Editing a minibinder against an endochitinase

The target, annotated as endochitinase At2g43610 from the Culex pipiens complex and possibly one domain of it: MASSSDVNRALEACGYSSVGGDLAGIIASGVNRATGSDRNEAAMFTAQLIHESGGFQFREEQGGANQHYTPYHGRGFIQLTHDYNYRDASQDLYGDKRLMSDPGLVSRDARTSMDVSVWFWQKNVRDRGGPSQNNFGLTTKAINGGIESSSSHRSAVERYKHYRAIASAWGINNVAINQY

The starting minibinder, 67 residues long: LSEEEKKEVEEMIREFLESIKGQGIKLTEPLADFLWRKFRNIIKGKGIENPDDYEDLFMEKFEEELN

Predicted starting complex, target first:
């Protein structure tokens, strides 16, 4: 299980500033909902969120209003993108269309940013082989493999550096590989 | 790199970094690669054909802001 302290140790291991206790608590709670007691999967998920959000400092895609998929551009710690993801997240989390009618909620509200991130991980990532095969690279592929086309892509390597740093800080012995 | 385009991109870097700081975000070394990727996409969207040519310029200006 991840704690608020674990979140801040992960941030520091990746070279980011710690976040406040309320935000660290929201993140830790969400990590636990997404990954249960599997600390290695928690490290994978936390690494991806740190990468996507710049250490939890950014919750909305810069320049997103200029993209063809606006207003459903990247928001939240996982950078939820595209109308079908906003629709499905809204339906699964709330049973309504609130994230379609007010997509900005995903970026302006930290709990919503995290809840959407948990949803995305569980819906689209954790069952694609990464955690089950102890292969961090498959989580990167599930998140952005269309752009980061192999585990040697510059950004894919950076995601793995974050995961490795977190795994070391958390004392994880069965460190995942980075292959796709 | 044309000197005119380089000056234009240099001003874009300054404005981008000031915008980030205006959001209350401290510029730290771990953010360098993250912010470069965001900036790269912005200038590509504004018609800079070879955005990767400006990575070194970005990192130079970013490091000036760390001090």
């Amino acid at each position: 299980m991840a704690s608020s302290s674990d979140v801040n140790r992960a941030l520091e291991a990746c070279g980011y500033s710690s976040v406040g206790g309320d935000l660290a608590g929201i993140i830790a709670s969400g990590v636990n909902r997404a990954t249960g007691s599997d600390r290695n999967e928690a490290a994978m998920f936390t690494a991806q969120l740190i990468h996507e959000s710049g250490g939890f400092q950014f919750r909305e895609e810069q320049g997103g209003a200029n993209q063809h998929y606006t207003p459903y551009h990247g928001r939240g710690f996982i950078q939820l993108t595209h109308d079908y993801n906003y629709r499905d997240a809204s339906q699964d989390l709330y049973g309504d269309k609130r994230l379609m009618s007010d997509p900005g909620l995903v970026s302006r509200d930290a709990r919503t940013s995290m809840d959407v991130s948990v949803w995305f991980w569980q819906k689209n990532v954790r069952d694609r082989g990464g955690p089950s095969q102890n292969n961090f690279g498959l989580t990167t592929k599930a998140i952005n493999g269309g752009i980061e086309s192999s585990s040697s892509h510059r950004s894919a390597v950076e995601r793995y550096k974050h995961y490795r740093a977190i795994a070391s800080a958390w004392g994880i012995n069965n460190v995942a590989i980075n292959q796709y | 790199l044309s000197e005119e385009e380089k000056k234009e991109v240099e001003e874009m870097i300054r404005e981008f970094l000031e915008s980030i700081k205006g959001q209350g975000i401290k510029l730290t070394e771990p953010l360098a690669d993250f912010l470069w990727r965001k900036f790269r996409n912005i200038i590509k969207g504004k018609g800079i054909e070879n955005p990767d040519d400006y990575e070194d310029l970005f990192m130079e200006k970013f490091e000036e802001e760390l001090n």

At the site, binder P30 and L31 lie against target Y16, while binder I20, I25, F34 and L35 gather around target F58. Binder R37 hydrogen-bonds to target H51, I42 meets target Q62, and E55 forms a salt bridge with target R154.

All structures and binding effects here are model predictions, so experiments might show otherwise. Each design edits the parent sequence, meaning the best binder so far, and is compared with it.

1. Does L31R+F34D cost us any predicted binding to the target? Prediction: Yes, binding is lost. In the parent, L31 rests on target Y16 and G54, and F34 covers target S53, G54 and F58. The variant cannot be placed reliably. Burying charges on this largely nonpolar patch is probably costly.

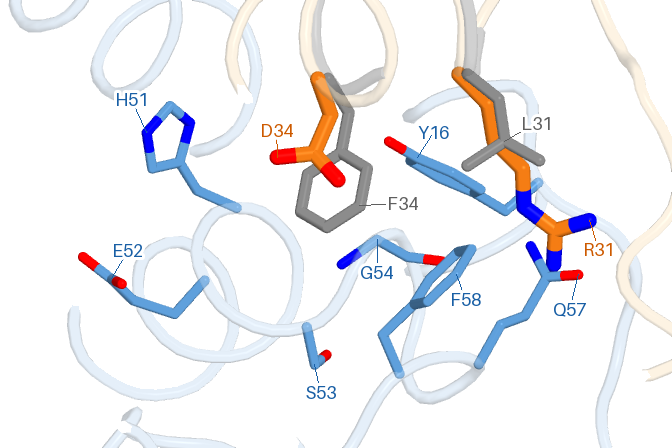
L31R+F34D laid onto the parent's pose near target Y16, G54 and F58, with old side chains gray, new ones orange and target residues blue. Each close-up shows one of several predicted models, with close polar atoms joined by dashes; the discussion ignores those that don't recur across predictions.

2. What does K6V+M12K+K26E+E49K do to the binder's predicted affinity? Prediction: Lowers it. K26 only grazes target Q57, and the other positions make no lasting contact, yet the variant has no dependable binding mode. The contacts do not explain this.

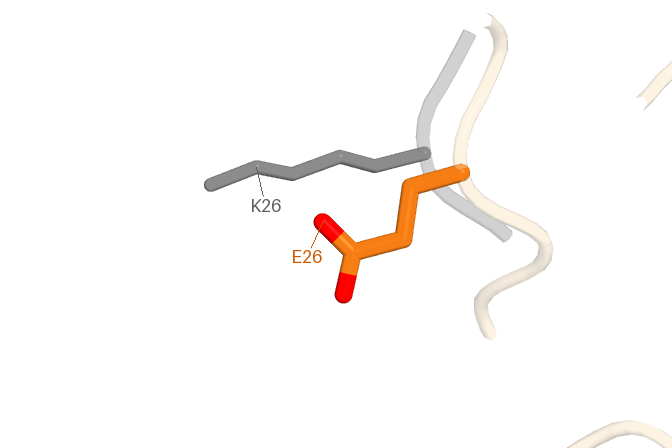
K26E, with no target residue near enough to draw.

3. Is K38Q+M59F expected to keep, gain or lose binding? Prediction: Likely to gain a great deal. Where K38 skimmed target Q79, Q38 lies against target Q62 and hydrogen-bonds to its backbone. F59 reaches target R154, which M59 did not, and binder N41 gains a backbone hydrogen bond to target Q67. An amide suits backbone bonding and an aromatic ring suits arginine, so either edit may help. Both enter the parent sequence.

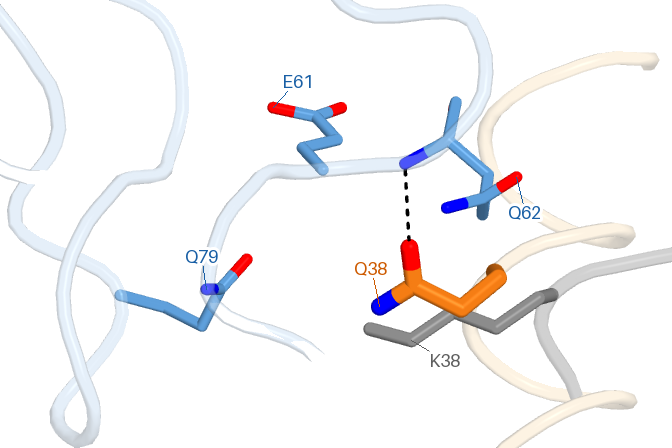
K38Q beside target E61, Q62 and Q79.

4. Does Q23L+N41G cost us any modelled binding? Prediction: Yes, it weakens. Leucine cannot make Q23's hydrogen bond to target Q62, and only brushes target F58 and Q62. G41 keeps the backbone bond to target Q67, though glycine may loosen the helix. Binder F16 also loses its packing with target Q62, as does R37 with target H51.

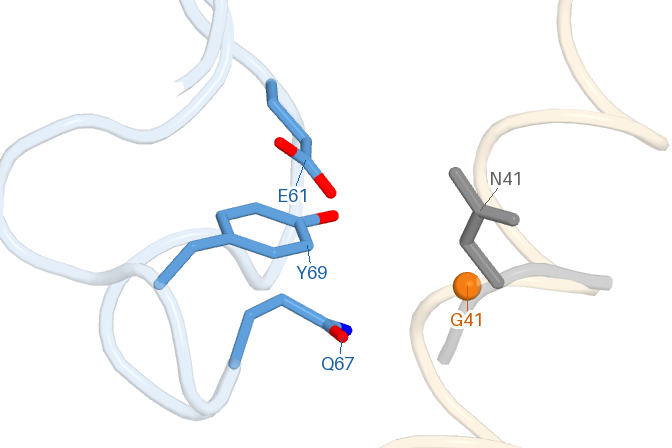
N41G beside target E61, Q67 and Y69.

5. What does I25L+R37Y do to computed affinity? Prediction: Lowers it. L25 meets target F58 as isoleucine did. Y37 gives up arginine's hydrogen bonds to target H51 and settles against target I147. A bulky ring may fit poorly here, but the edit at 25 could also be responsible.

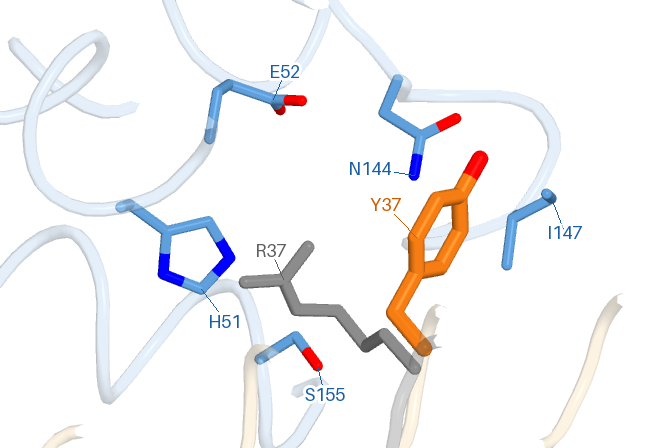
R37Y near target H51, E52 and I147.

6. Should we expect I20V+L31M to keep, gain or lose binding? Prediction: Likely to lose much of it. I20 sits against target F58 and Q62, whereas the shorter valine scarcely reaches F58. M31 retains target Y16 but trades G54 for F58. Both edits stay hydrophobic, which suggests that shape matters too.

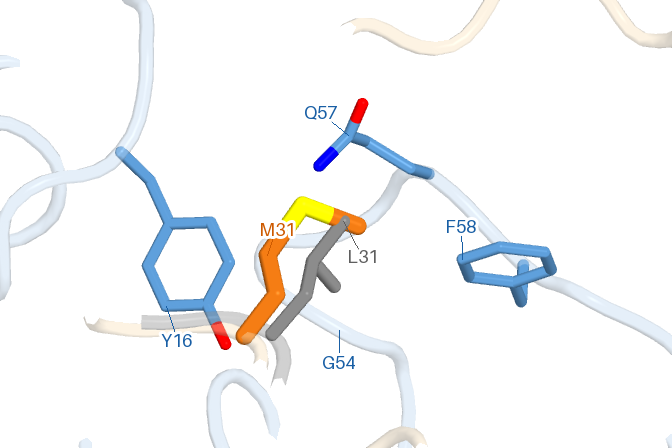
L31M among target Y16, G54, Q57 and F58.

7. Does I25M+L35A cost us any predicted binding? Prediction: Yes, a large amount. M25 keeps target F58 and adds Q57, but A35 loses leucine's light touch on F58, and binder L31 no longer rests on target Y16. Shrinking L35 may undermine the hydrophobic cluster facing the target.

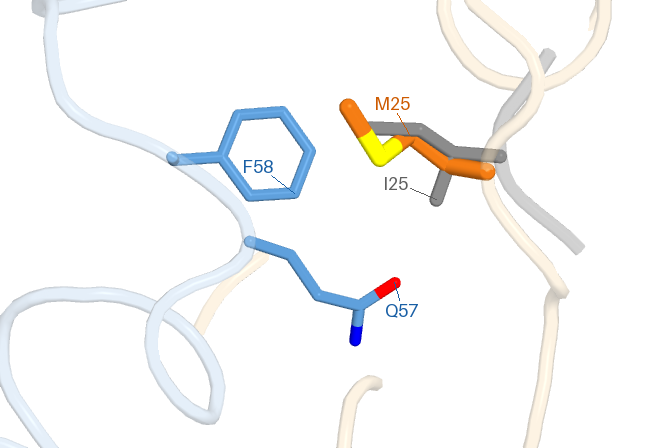
I25M beside target Q57 and F58.

8. What does I25V+L31F+D33W+F59L do to modelled affinity? Prediction: Lowers it. V25 stays on target F58, and F31 adds target Q57 and F58 to leucine's contacts. W33 replaces a salt bridge to target R154 and a hydrogen bond to S155 with packing against R154 and E158. L59 loses target R154, a plausible cost, although no single edit can be blamed.

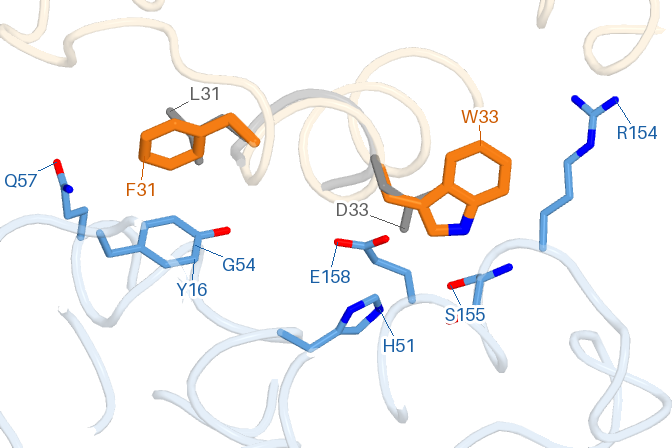
L31F+D33W near target Y16, Q57, R154 and E158.

9. Is Q38M+N41D+I42T+G45V expected to keep, gain or lose binding? Prediction: Likely to lose heavily. In the parent, these positions line target Q62, G63 and Q67, while the variant finds no reliable placement. Methionine cannot reproduce Q38's hydrogen bond, threonine offers less nonpolar surface than I42, and D41 adds a charge. These effects may compound.

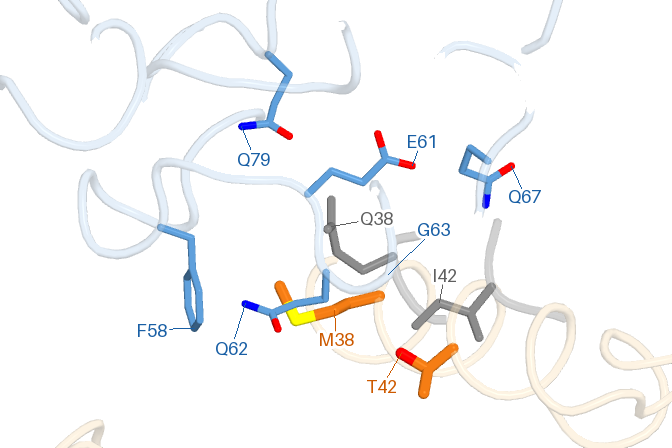
Q38M+I42T near target E61, Q62, G63 and Q67.

10. Does D33Y+G45A cost us any computed binding? Prediction: No, it gains binding. Y33 exchanges aspartate's polar bonds for packing against target R154 and E158, whose long side chains can support a ring. A45 lightly touches target N66 as well as Q67, and may steady the helix better than glycine. Binder Q38 and N41 gain contact with target E61, while R37 lets go of target H51. Both edits join the parent sequence.

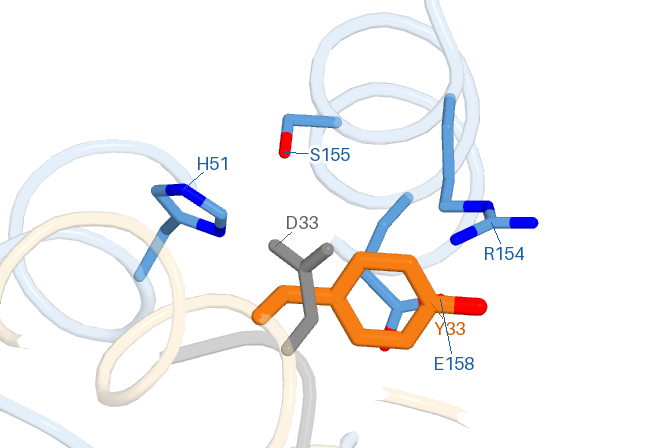
D33Y beside target R154, S155 and E158.

11. What does F34Y+Q38L do to predicted affinity? Prediction: Nothing meaningful; affinity holds steady. Y34 covers target E52, S53, G54 and F58 just as phenylalanine does. L38 stays against target E61 and Q62 without the hydrogen bond, so that bond seems dispensable here. Binder F16 and I20 lose their packing with the target. The parent stays unchanged.

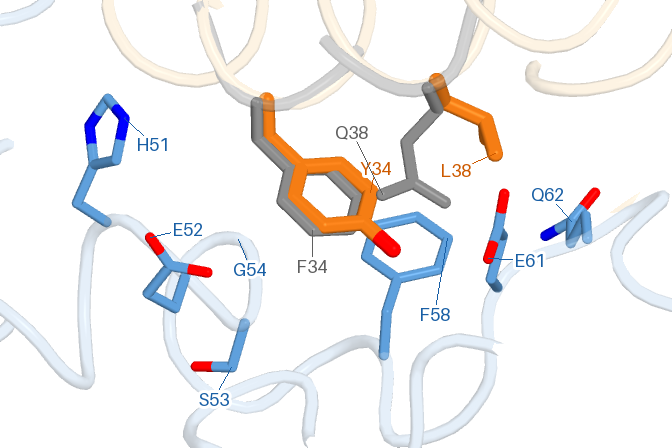
F34Y+Q38L near target S53, F58, E61 and Q62.

12. Should we expect Y33L+F34Y to keep, gain or lose binding? Prediction: Likely to lose binding. L33 still meets target R154 and E158. Y34 slips off target E52, and binder R37 swaps its salt bridge with E52 for a hydrogen bond to target H51. Since design 11 tolerates F34Y, losing the flat ring at 33 is the likelier cause.

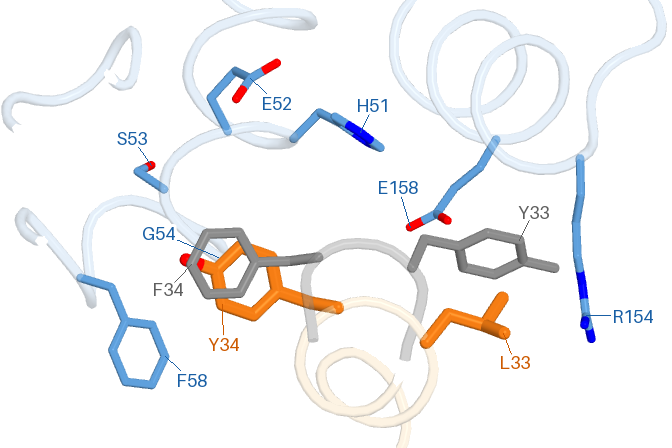
Y33L+F34Y near target E52, F58, R154 and E158.

13. Does Q23K+T28I+R37S+E49K cost us any modelled binding? Prediction: No, binding improves. T28 only grazed target G15, whereas I28 sets a hydrophobic side chain against target Y16. S37 gives up a salt bridge to target E52 but removes a positive charge near target R159. K23 loses the hydrogen bond to target Q62, and position 49 stays out of contact. The new packing and reduced repulsion may outweigh the lost bonds. All four edits carry forward.

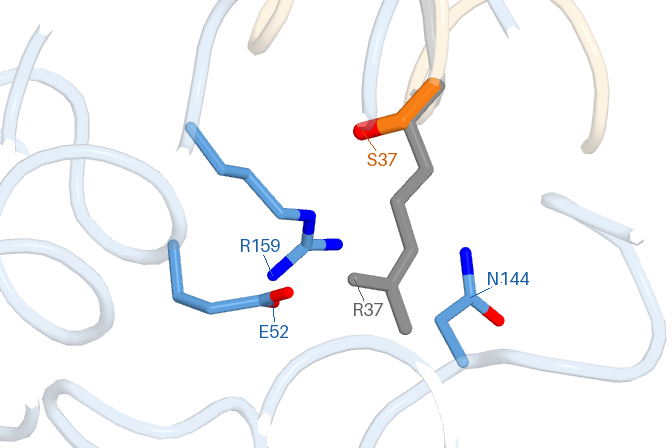
R37S near target E52, N144 and R159.

14. What does P30N+Y33Q do to computed affinity? Prediction: Lowers it sharply. N30 keeps target Y16 and adds hydrogen bonds to it and to the backbone of target C14. Q33 retains target R154 and E158 and adds S155. However, binder L31 loses its backbone bond to target Y16, and R40 leaves target I147. Flexible amides may be poor substitutes for rigid rings here.

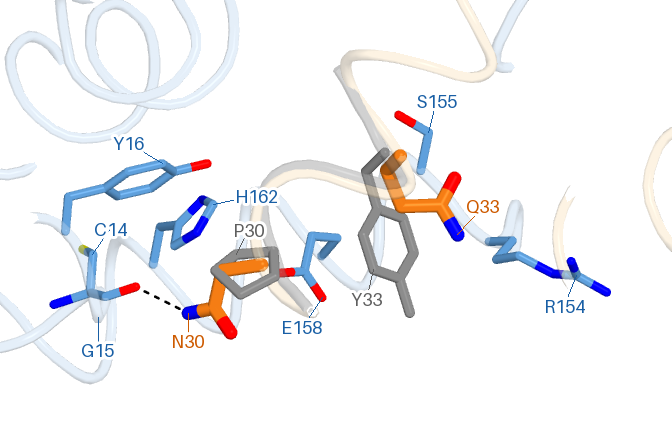
P30N+Y33Q near target C14, Y16, R154 and E158.

15. Is P30L+E55W expected to keep, gain or lose binding? Prediction: Likely to suffer a large loss. The parent holds P30 against target Y16 and pairs E55 with target R154, but the variant's position is uncertain. Tryptophan cannot form that salt bridge, and leucine lacks the backbone constraint that proline provides near the start of the second helix. Either could matter.

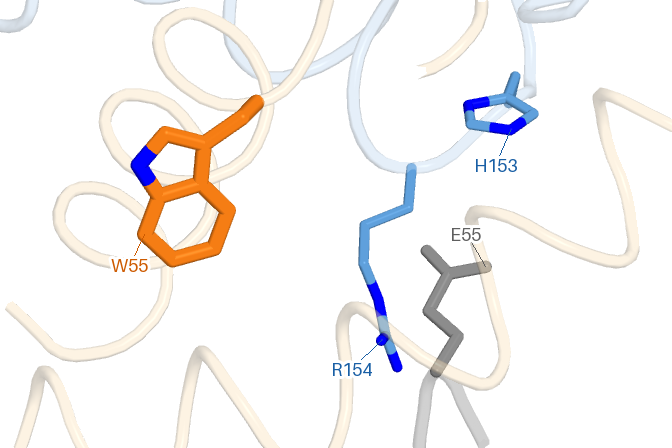
E55W laid onto the parent's pose beside target H153 and R154.

16. Does F34Y+A45V cost us any predicted binding? Prediction: No cost; binding holds. Y34 again matches phenylalanine's contacts, and V45 sits more firmly on target Q67 than alanine does. Both positions seem to have room for a little more bulk, without clear benefit. Neither edit is kept.

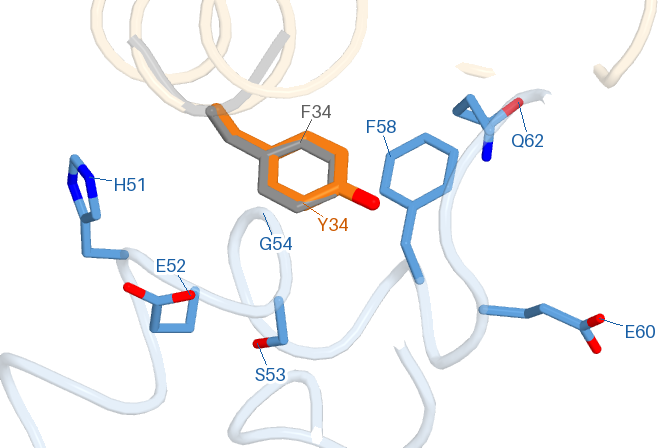
F34Y among target E52, S53, G54 and F58.

17. What does Q38Y+E55D do to modelled affinity? Prediction: Lowers it greatly. Y38 spreads to target F58 and hydrogen-bonds to target Q79, but loses the bond to the Q62 backbone. The shorter D55 keeps the salt bridge to target R154 without glutamate's packing. Binder F16 leaves target Q62, and L31 loses its backbone bond to target Y16, suggesting that the edits shift the wider interface.

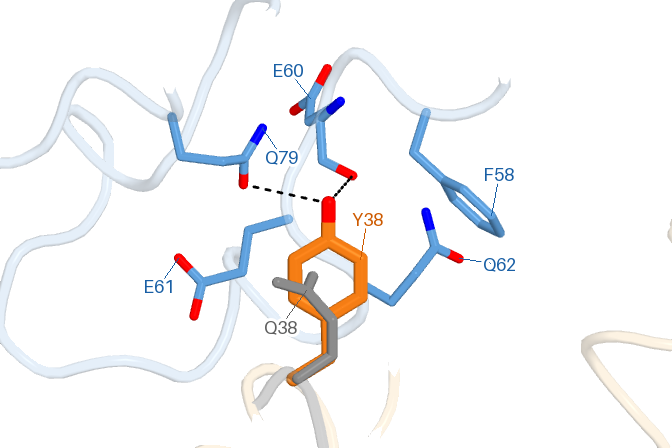
Q38Y near target F58, E61, Q62 and Q79.

The best design is number 13, which carries Q23K+T28I+D33Y+R37S+K38Q+G45A+E49K+M59F. It is predicted to bind far better than the start, with a confidently modelled interface.

Its sequence: LSEEEKKEVEEMIREFLESIKGKGIKLIEPLAYFLWSQFRNIIKAKGIKNPDDYEDLFFEKFEEELN

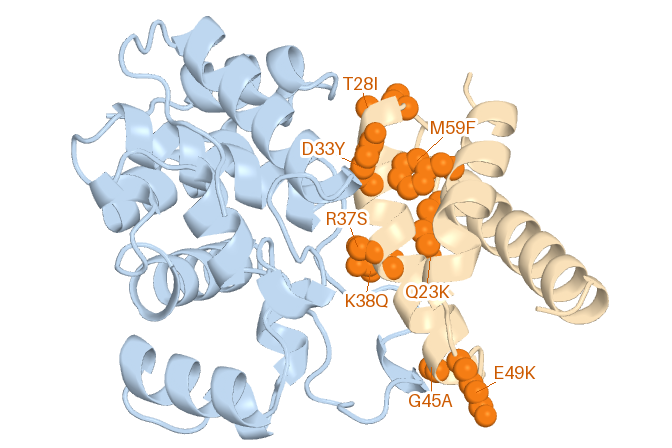
The final complex, with the target pale blue, the binder pale orange and side chains that differ from the start as orange spheres.

What does this target want from a binder? Because edits come in groups, each preference is an inference. Around target Y16, G54 and F58, the predictions favor closely fitting nonpolar residues: binder I20, I25, I28, P30 and L31, supported by L35, with phenylalanine or tyrosine at 34. At target R154 and E158, they favor the rings of binder Y33 and F59, with glutamate at 55 and D56 salt-bridging to R154. Along target E61, Q62 and Q67, they favor a medium-sized glutamine or leucine at binder position 38, alongside F16, N41 and I42, with alanine or valine at 45. Binder position 37 can be small.

The predictions argue against charges at binder positions 31 and 34, trimming I20 or L35, replacing P30 or E55, and bulky rings at 37 or 38. Extra contacts at an edited position are no guarantee of better predicted binding, especially when its neighbors lose theirs.